Scientist: How can a binder grip a mostly helical surface where hydrophobic side chains lie among charged and polar ones? The target is the CodY C-terminal domain-containing protein from Caldinitratiruptor microaerophilus.

Its sequence is: MDQVRYPMAVMNEKVKNVLSVLTFSEEEVLHKVIEALSETRATVVTSSRLTDNGRITRSVVLSLFRLLAAAGIIRFRSAGAKGTRVGVVDTEAWQSLREALARRR

The starting 93-residue minibinder is: SELREEIEAEIREHAEENINAAAEALEEDEDDEITEDDIANTVKRAVMLAIKQVKEKYPEEVTPRMTKSLFEAIVEEHLDAVIERVMEKVAAQ

Computed backbone of the complex, before any changes:
Amino acid sequence: MDQVRYPMAVMNEKVKNVLSVLTFSEEEVLHKVIEALSETRATVVTSSRLTDNGRITRSVVLSLFRLLAAAGIIRFRSAGAKGTRVGVVDTEAWQSLREALARRR
Amino acid sequence: SELREEIEAEIREHAEENINAAAEALEEDEDDEITEDDIANTVKRAVMLAIKQVKEKYPEEVTPRMTKSLFEAIVEEHLDAVIERVMEKVAAQ
Repeated sequence: MDQVRYPMAVMNEKVKNVLSVLTFSEEEVLHKVIEALSETRATVVTSSRLTDNGRITRSVVLSLFRLLAAAGIIRFRSAGAKGTRVGVVDTEAWQSLREALARRR
Repeated sequence: SELREEIEAEIREHAEENINAAAEALEEDEDDEITEDDIANTVKRAVMLAIKQVKEKYPEEVTPRMTKSLFEAIVEEHLDAVIERVMEKVAAQ
């Protein structure tokens, strides 16, 4: 990993790769996850916040989390009604992902 | 060539890292509705991420043909073990 690159000038490699395979539905969920974690600095996001009261399926949420975990960006554990515990594994990648997604809207 | 072998080894190393991260996430997920298709999709995406990562370093050397060949080989080599690992853990819950 190239630690000498400026994050703002060059998109993180993990982020570029994730965005290349991200589905439209997963991108929608990702916006919500970023918003939720930014508000609380918490590692827990409730199911109702992410599923938008049933409008977004649970399978899409899990598909996104599995992709981000496979990329080495996050780790997560779903606890049913209590929500999902999300931990950031690669802080630089996570910040780059937030910035990249903000520009895509 | 020696460079090609090094690139393939790097891809496999990253793929193994990504596959293990995916398997750990699938094992820690309390979703009892997880299917073999869910696992397969996750593994395939983990492998593709590894190939794309290395392609950024070696864009001329990681050709579409190399990508397809390695993707199919690596998925075939790992998928059954990941399915067994995850389904065994889910059954133990």

Colleague: It has to cover nonpolar surface while leaving polar groups with partners or water. All the structures and binding effects here are computed, not measured.

Scientist: In the opening round, does the binder's L49A variant lose affinity?

Colleague: Yes, predicted affinity falls sharply. L49, in helix 2, nestles against the target's N17, V18, L67, A70 and A71. Alanine probably leaves that largely hydrophobic patch unfilled, and the variant has no reliable placement.

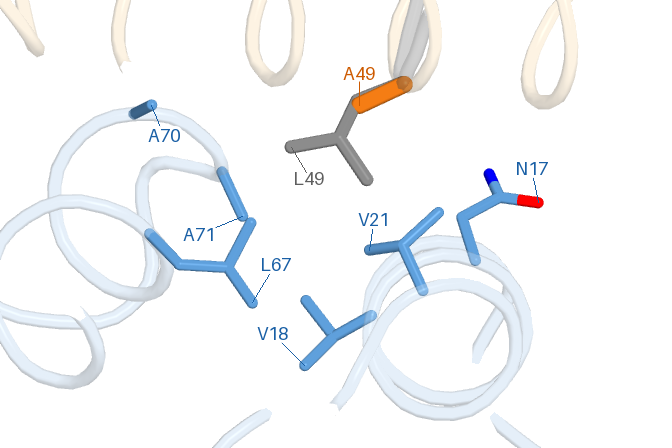
L49A is laid onto the earlier pose, with the old side chain gray, the new one orange, and target residues including V18, L67 and A70 blue. Each close-up shows one of several predicted models, with close polar atoms joined by dashes; the discussion ignores those that don't recur across predictions.

Scientist: Does E33Q loosen the binder's hold?

Colleague: No, the predicted hold becomes much firmer, and this becomes the working design. Neither residue at this loop position makes steady target contact. The binder's D29 trades its salt bridge with target R66 for hydrogen bonding to S78, so the benefit may be indirect.

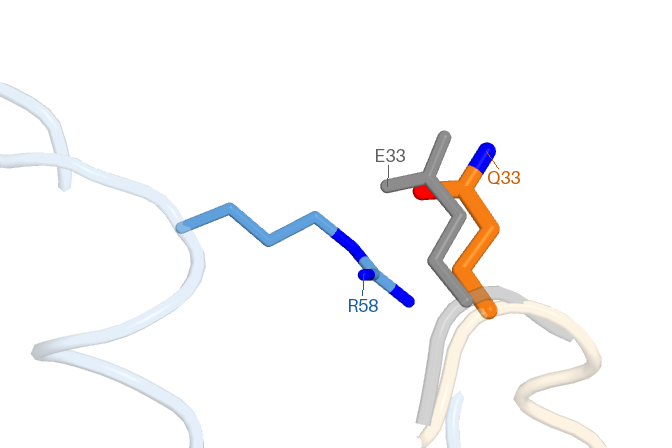
E33Q is shown with target R58.

Scientist: What's the verdict on T42W?

Colleague: Unfavourable, with far weaker predicted binding. T42, in helix 2, only grazes target R66. With tryptophan no convincing complex emerges, perhaps because the ring lacks room.

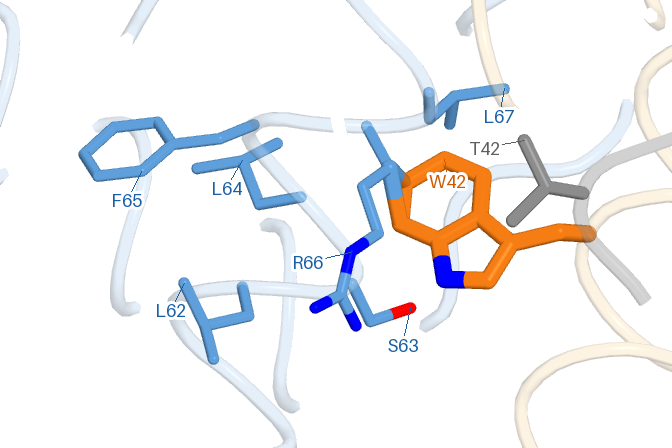
T42W is shown with target residues L62 through L67.

Scientist: Does E56N cost affinity?

Colleague: No, it gains predicted affinity and is kept. In helix 2, E56 forms a salt bridge with target K16 but lies against E13. Asparagine instead hydrogen-bonds to target N17, and the binder's Q53 bonds to E13 and N17. Relieving repulsion between the glutamates may help.

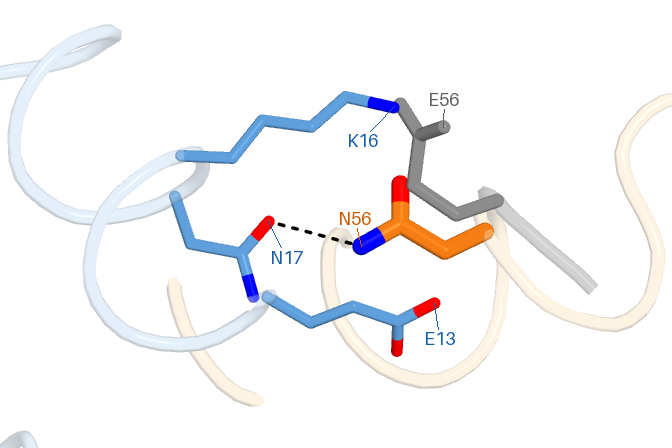
E56N is shown with target E13, K16 and N17.

Scientist: Does K52G reduce the hold?

Colleague: Yes, the modelled hold is greatly reduced. K52, in helix 2, lies along target N17, S20 and V21, whereas glycine scarcely reaches N17. The binder's Q53 also loses its hydrogen bonds, and glycine may destabilize the helix.

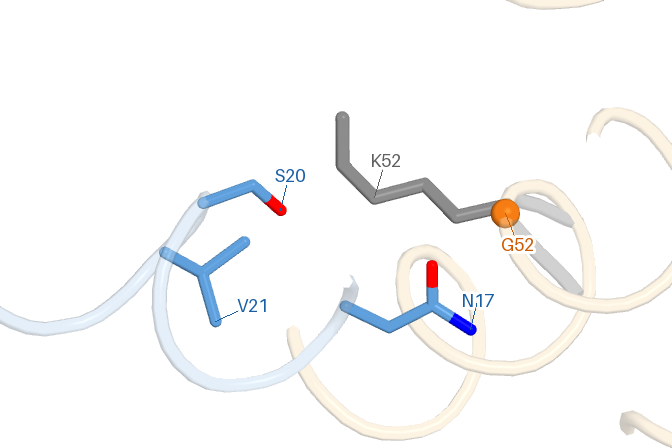
K52G is shown with target N17, S20 and V21.

Scientist: How does A22I fare?

Colleague: Badly, with much weaker predicted binding. Both side chains meet target A70 from helix 1, but the binder's Q53 loses its bonds to target E13 and N17. The extra bulk may shift how the binder sits.

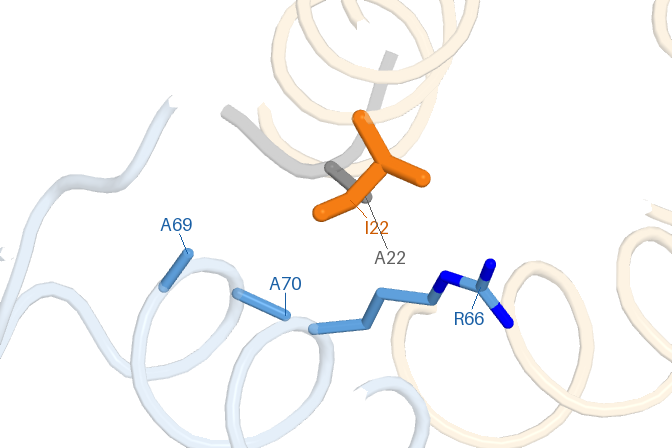
A22I is shown with target R66, A69 and A70.

Scientist: Does the T42L variant lose affinity?

Colleague: Yes, a large loss is predicted. In the working design, T42 now rests against target R66, and leucine does too. Target E13 switches its hydrogen bond from the binder's Q53 to N56, but that hardly explains the loss.

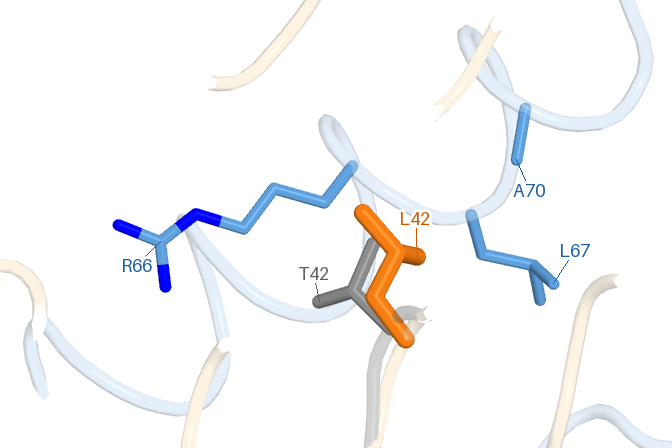
T42L is shown with target R66, L67 and A70.

Scientist: Does L49F weaken the grip?

Colleague: Yes, the expected grip is far weaker, and the binder cannot be placed with confidence. The patch around target V18 and L67 accommodates leucine but may not fit a rigid aromatic ring.

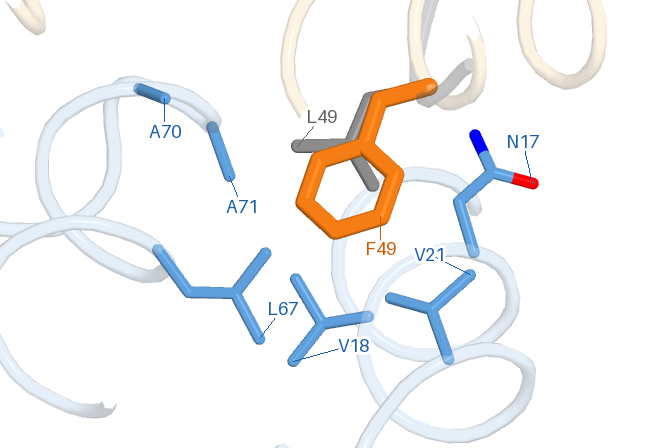
L49F is laid onto the earlier pose beside target V18, L67, A70 and A71.

Scientist: What's the verdict on A21N?

Colleague: Favourable: predicted binding improves, and the replacement joins the working design. A21, in helix 1, just brushes target A69 and A70. Asparagine settles against A70, which the binder's L49 stops contacting. Its longer reach may cover this edge better.

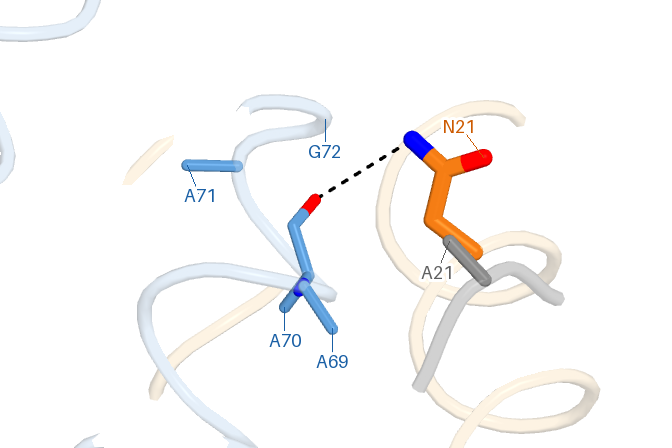
A21N is shown with target residues A69 through G72.

Scientist: Is affinity lost with N56L?

Colleague: No, predicted affinity is about the same, so N56 stays. Leucine exchanges the hydrogen bond to target N17 for packing against E13 and K16. That suggests removing the negative charge matters more than making that particular bond.

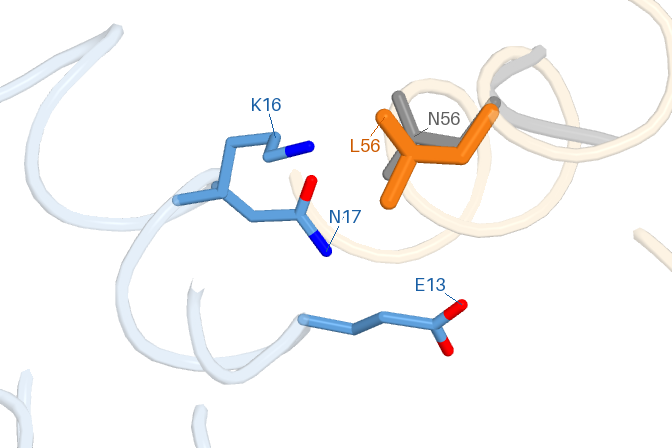
N56L is shown with target E13, K16 and N17.

Scientist: Does T42Y reduce the hold?

Colleague: Yes, the predicted hold drops steeply. Threonine's contact with target R66 gives way to an uncertain binding arrangement. Like tryptophan and leucine, tyrosine may simply be too big here.

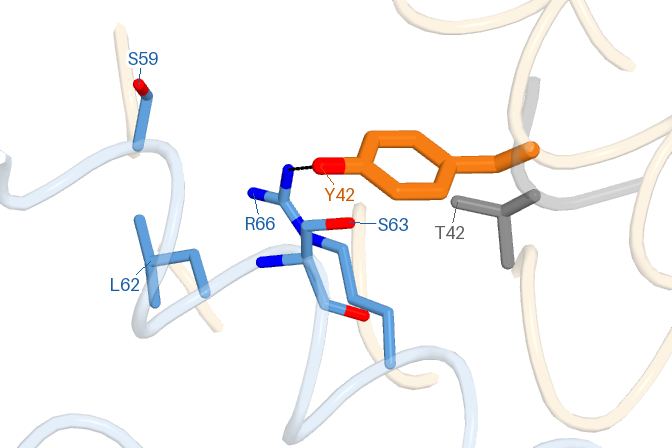
T42Y is shown with target S59, L62, S63 and R66.

Scientist: How does the D31H round turn out?

Colleague: Neutral. Computed binding is essentially unchanged, and D31 stays. This loop aspartate now only skims target R58 and L62. Histidine leans on R58 and S78, with no evident benefit.

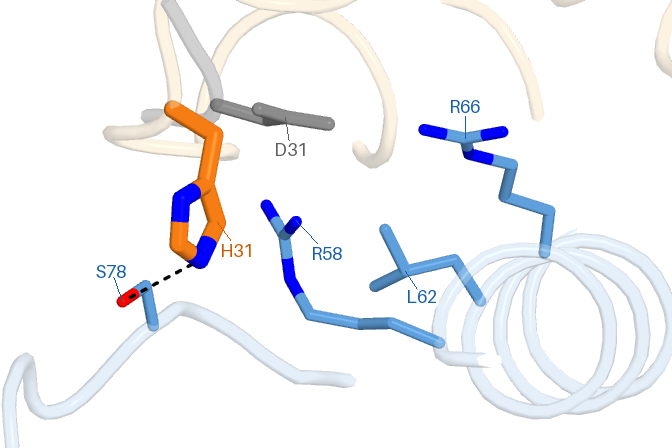
D31H is shown with target R58, L62, R66 and S78.

Scientist: Does I34V cost affinity?

Colleague: No, predicted affinity is roughly preserved, though I34 is retained. The shorter loop side chain gives up most of its contact with target R66, while the binder's D32 meets target L62, possibly compensating.

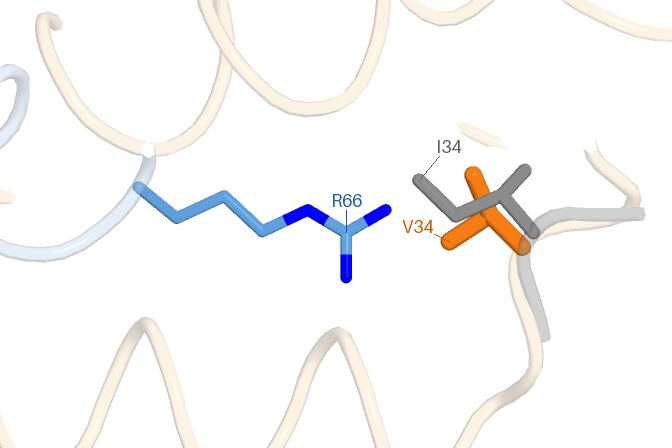
I34V is shown with target R66.

Scientist: Does A46I loosen the hold?

Colleague: Yes, the modelled hold is much looser. A46, in helix 2, makes only glancing contact with target A70. Isoleucine yields no dependable complex, which suggests little spare room.

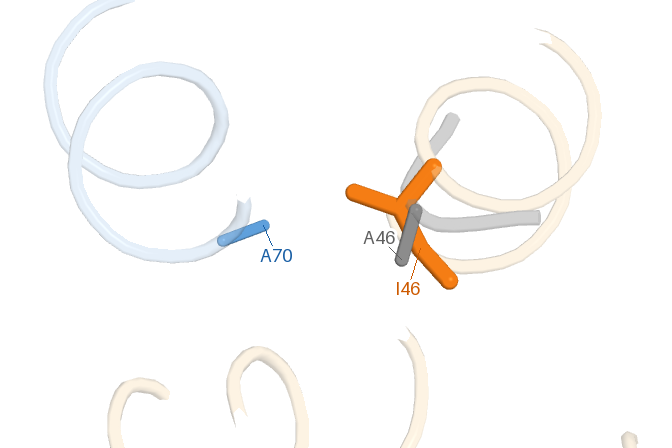
A46I is shown with target A70.

Scientist: And the verdict on Q53N?

Colleague: Neutral, with similar predicted binding, so Q53 stays in helix 2. The shorter amide keeps the hydrogen bond to target N17 but loses the one to E13, while the binder's L49 regains target A70. The E13 bond seems dispensable.

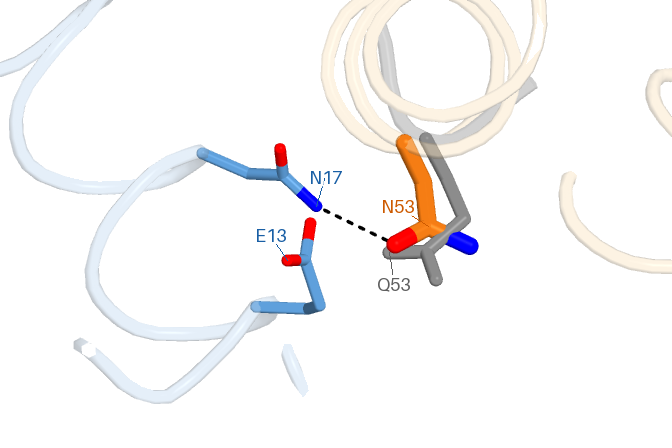
Q53N is shown with target E13 and N17.

Scientist: Does the A46Y variant lose affinity?

Colleague: Yes, expected affinity falls a long way. Alanine fits beside target A70, but with tyrosine the binder finds no clear seat. As with isoleucine, crowding is the likely cause.

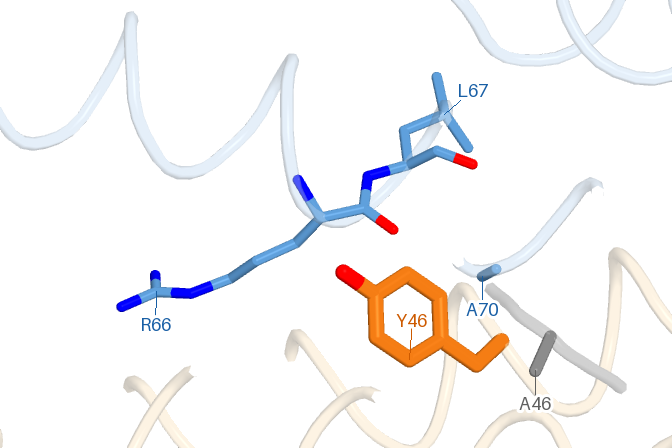
A46Y is shown with target R66, L67 and A70.

Scientist: Does R45Q weaken the hold?

Colleague: Yes, the predicted hold is far weaker. From helix 2, R45 forms a salt bridge with target E26, hydrogen-bonds to S63 and the V21 backbone, and lies against L67. Glutamine keeps S63 and L67 but loses E26 and V21, so arginine's charge and reach both seem to matter.

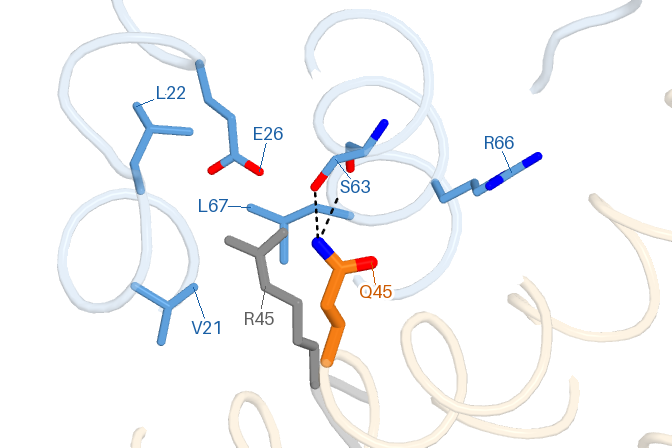
R45Q is shown with target V21, E26, S63 and L67.

Scientist: What's the verdict on L49F, now that the working design carries A21N?

Colleague: Unfavourable again, with far weaker predicted binding. Leucine sits against target N17, V18, L67 and A71, while phenylalanine leaves the placement unresolved. The apparent shape mismatch persists, and L49 stays.

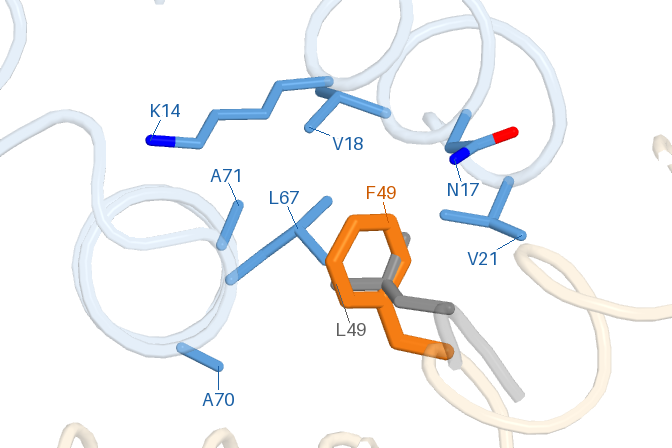
L49F is shown with target N17, V18, L67 and A71.

Scientist: Which design comes out best overall?

Colleague: The one carrying E33Q, E56N and A21N. Its interface is confidently modelled, and it is predicted to bind far better than the start.

Its sequence is: SELREEIEAEIREHAEENINNAAEALEEDEDDQITEDDIANTVKRAVMLAIKQVKNKYPEEVTPRMTKSLFEAIVEEHLDAVIERVMEKVAAQ

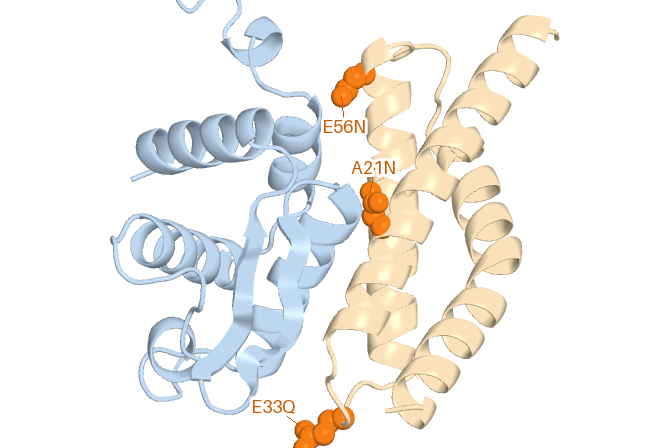
The final complex is shown with the target pale blue, the binder pale orange, and side chains that differ from the start as orange spheres.

Scientist: So what does this target want from a binder?

Colleague: The predictions favour an interface carried by helix 2. It needs leucine at 49 for the patch around target V18 and L67, arginine at 45 to reach target E26 and the V21 backbone, and a side chain like lysine at 52 to lie along target N17 and V21.

Around that core, they favour asparagine at binder position 21, an uncharged residue at 56 near target E13, and glutamine over glutamate at 33, although no direct contact explains that preference. Binder positions 31, 34 and 53 tolerate the replacements tried.

They argue against enlarging the binder's A22, T42 or A46, swapping L49 for alanine or phenylalanine, stripping the side chain from K52, or giving up the charge and reach of R45. A small residue that makes little contact does not necessarily have room to grow.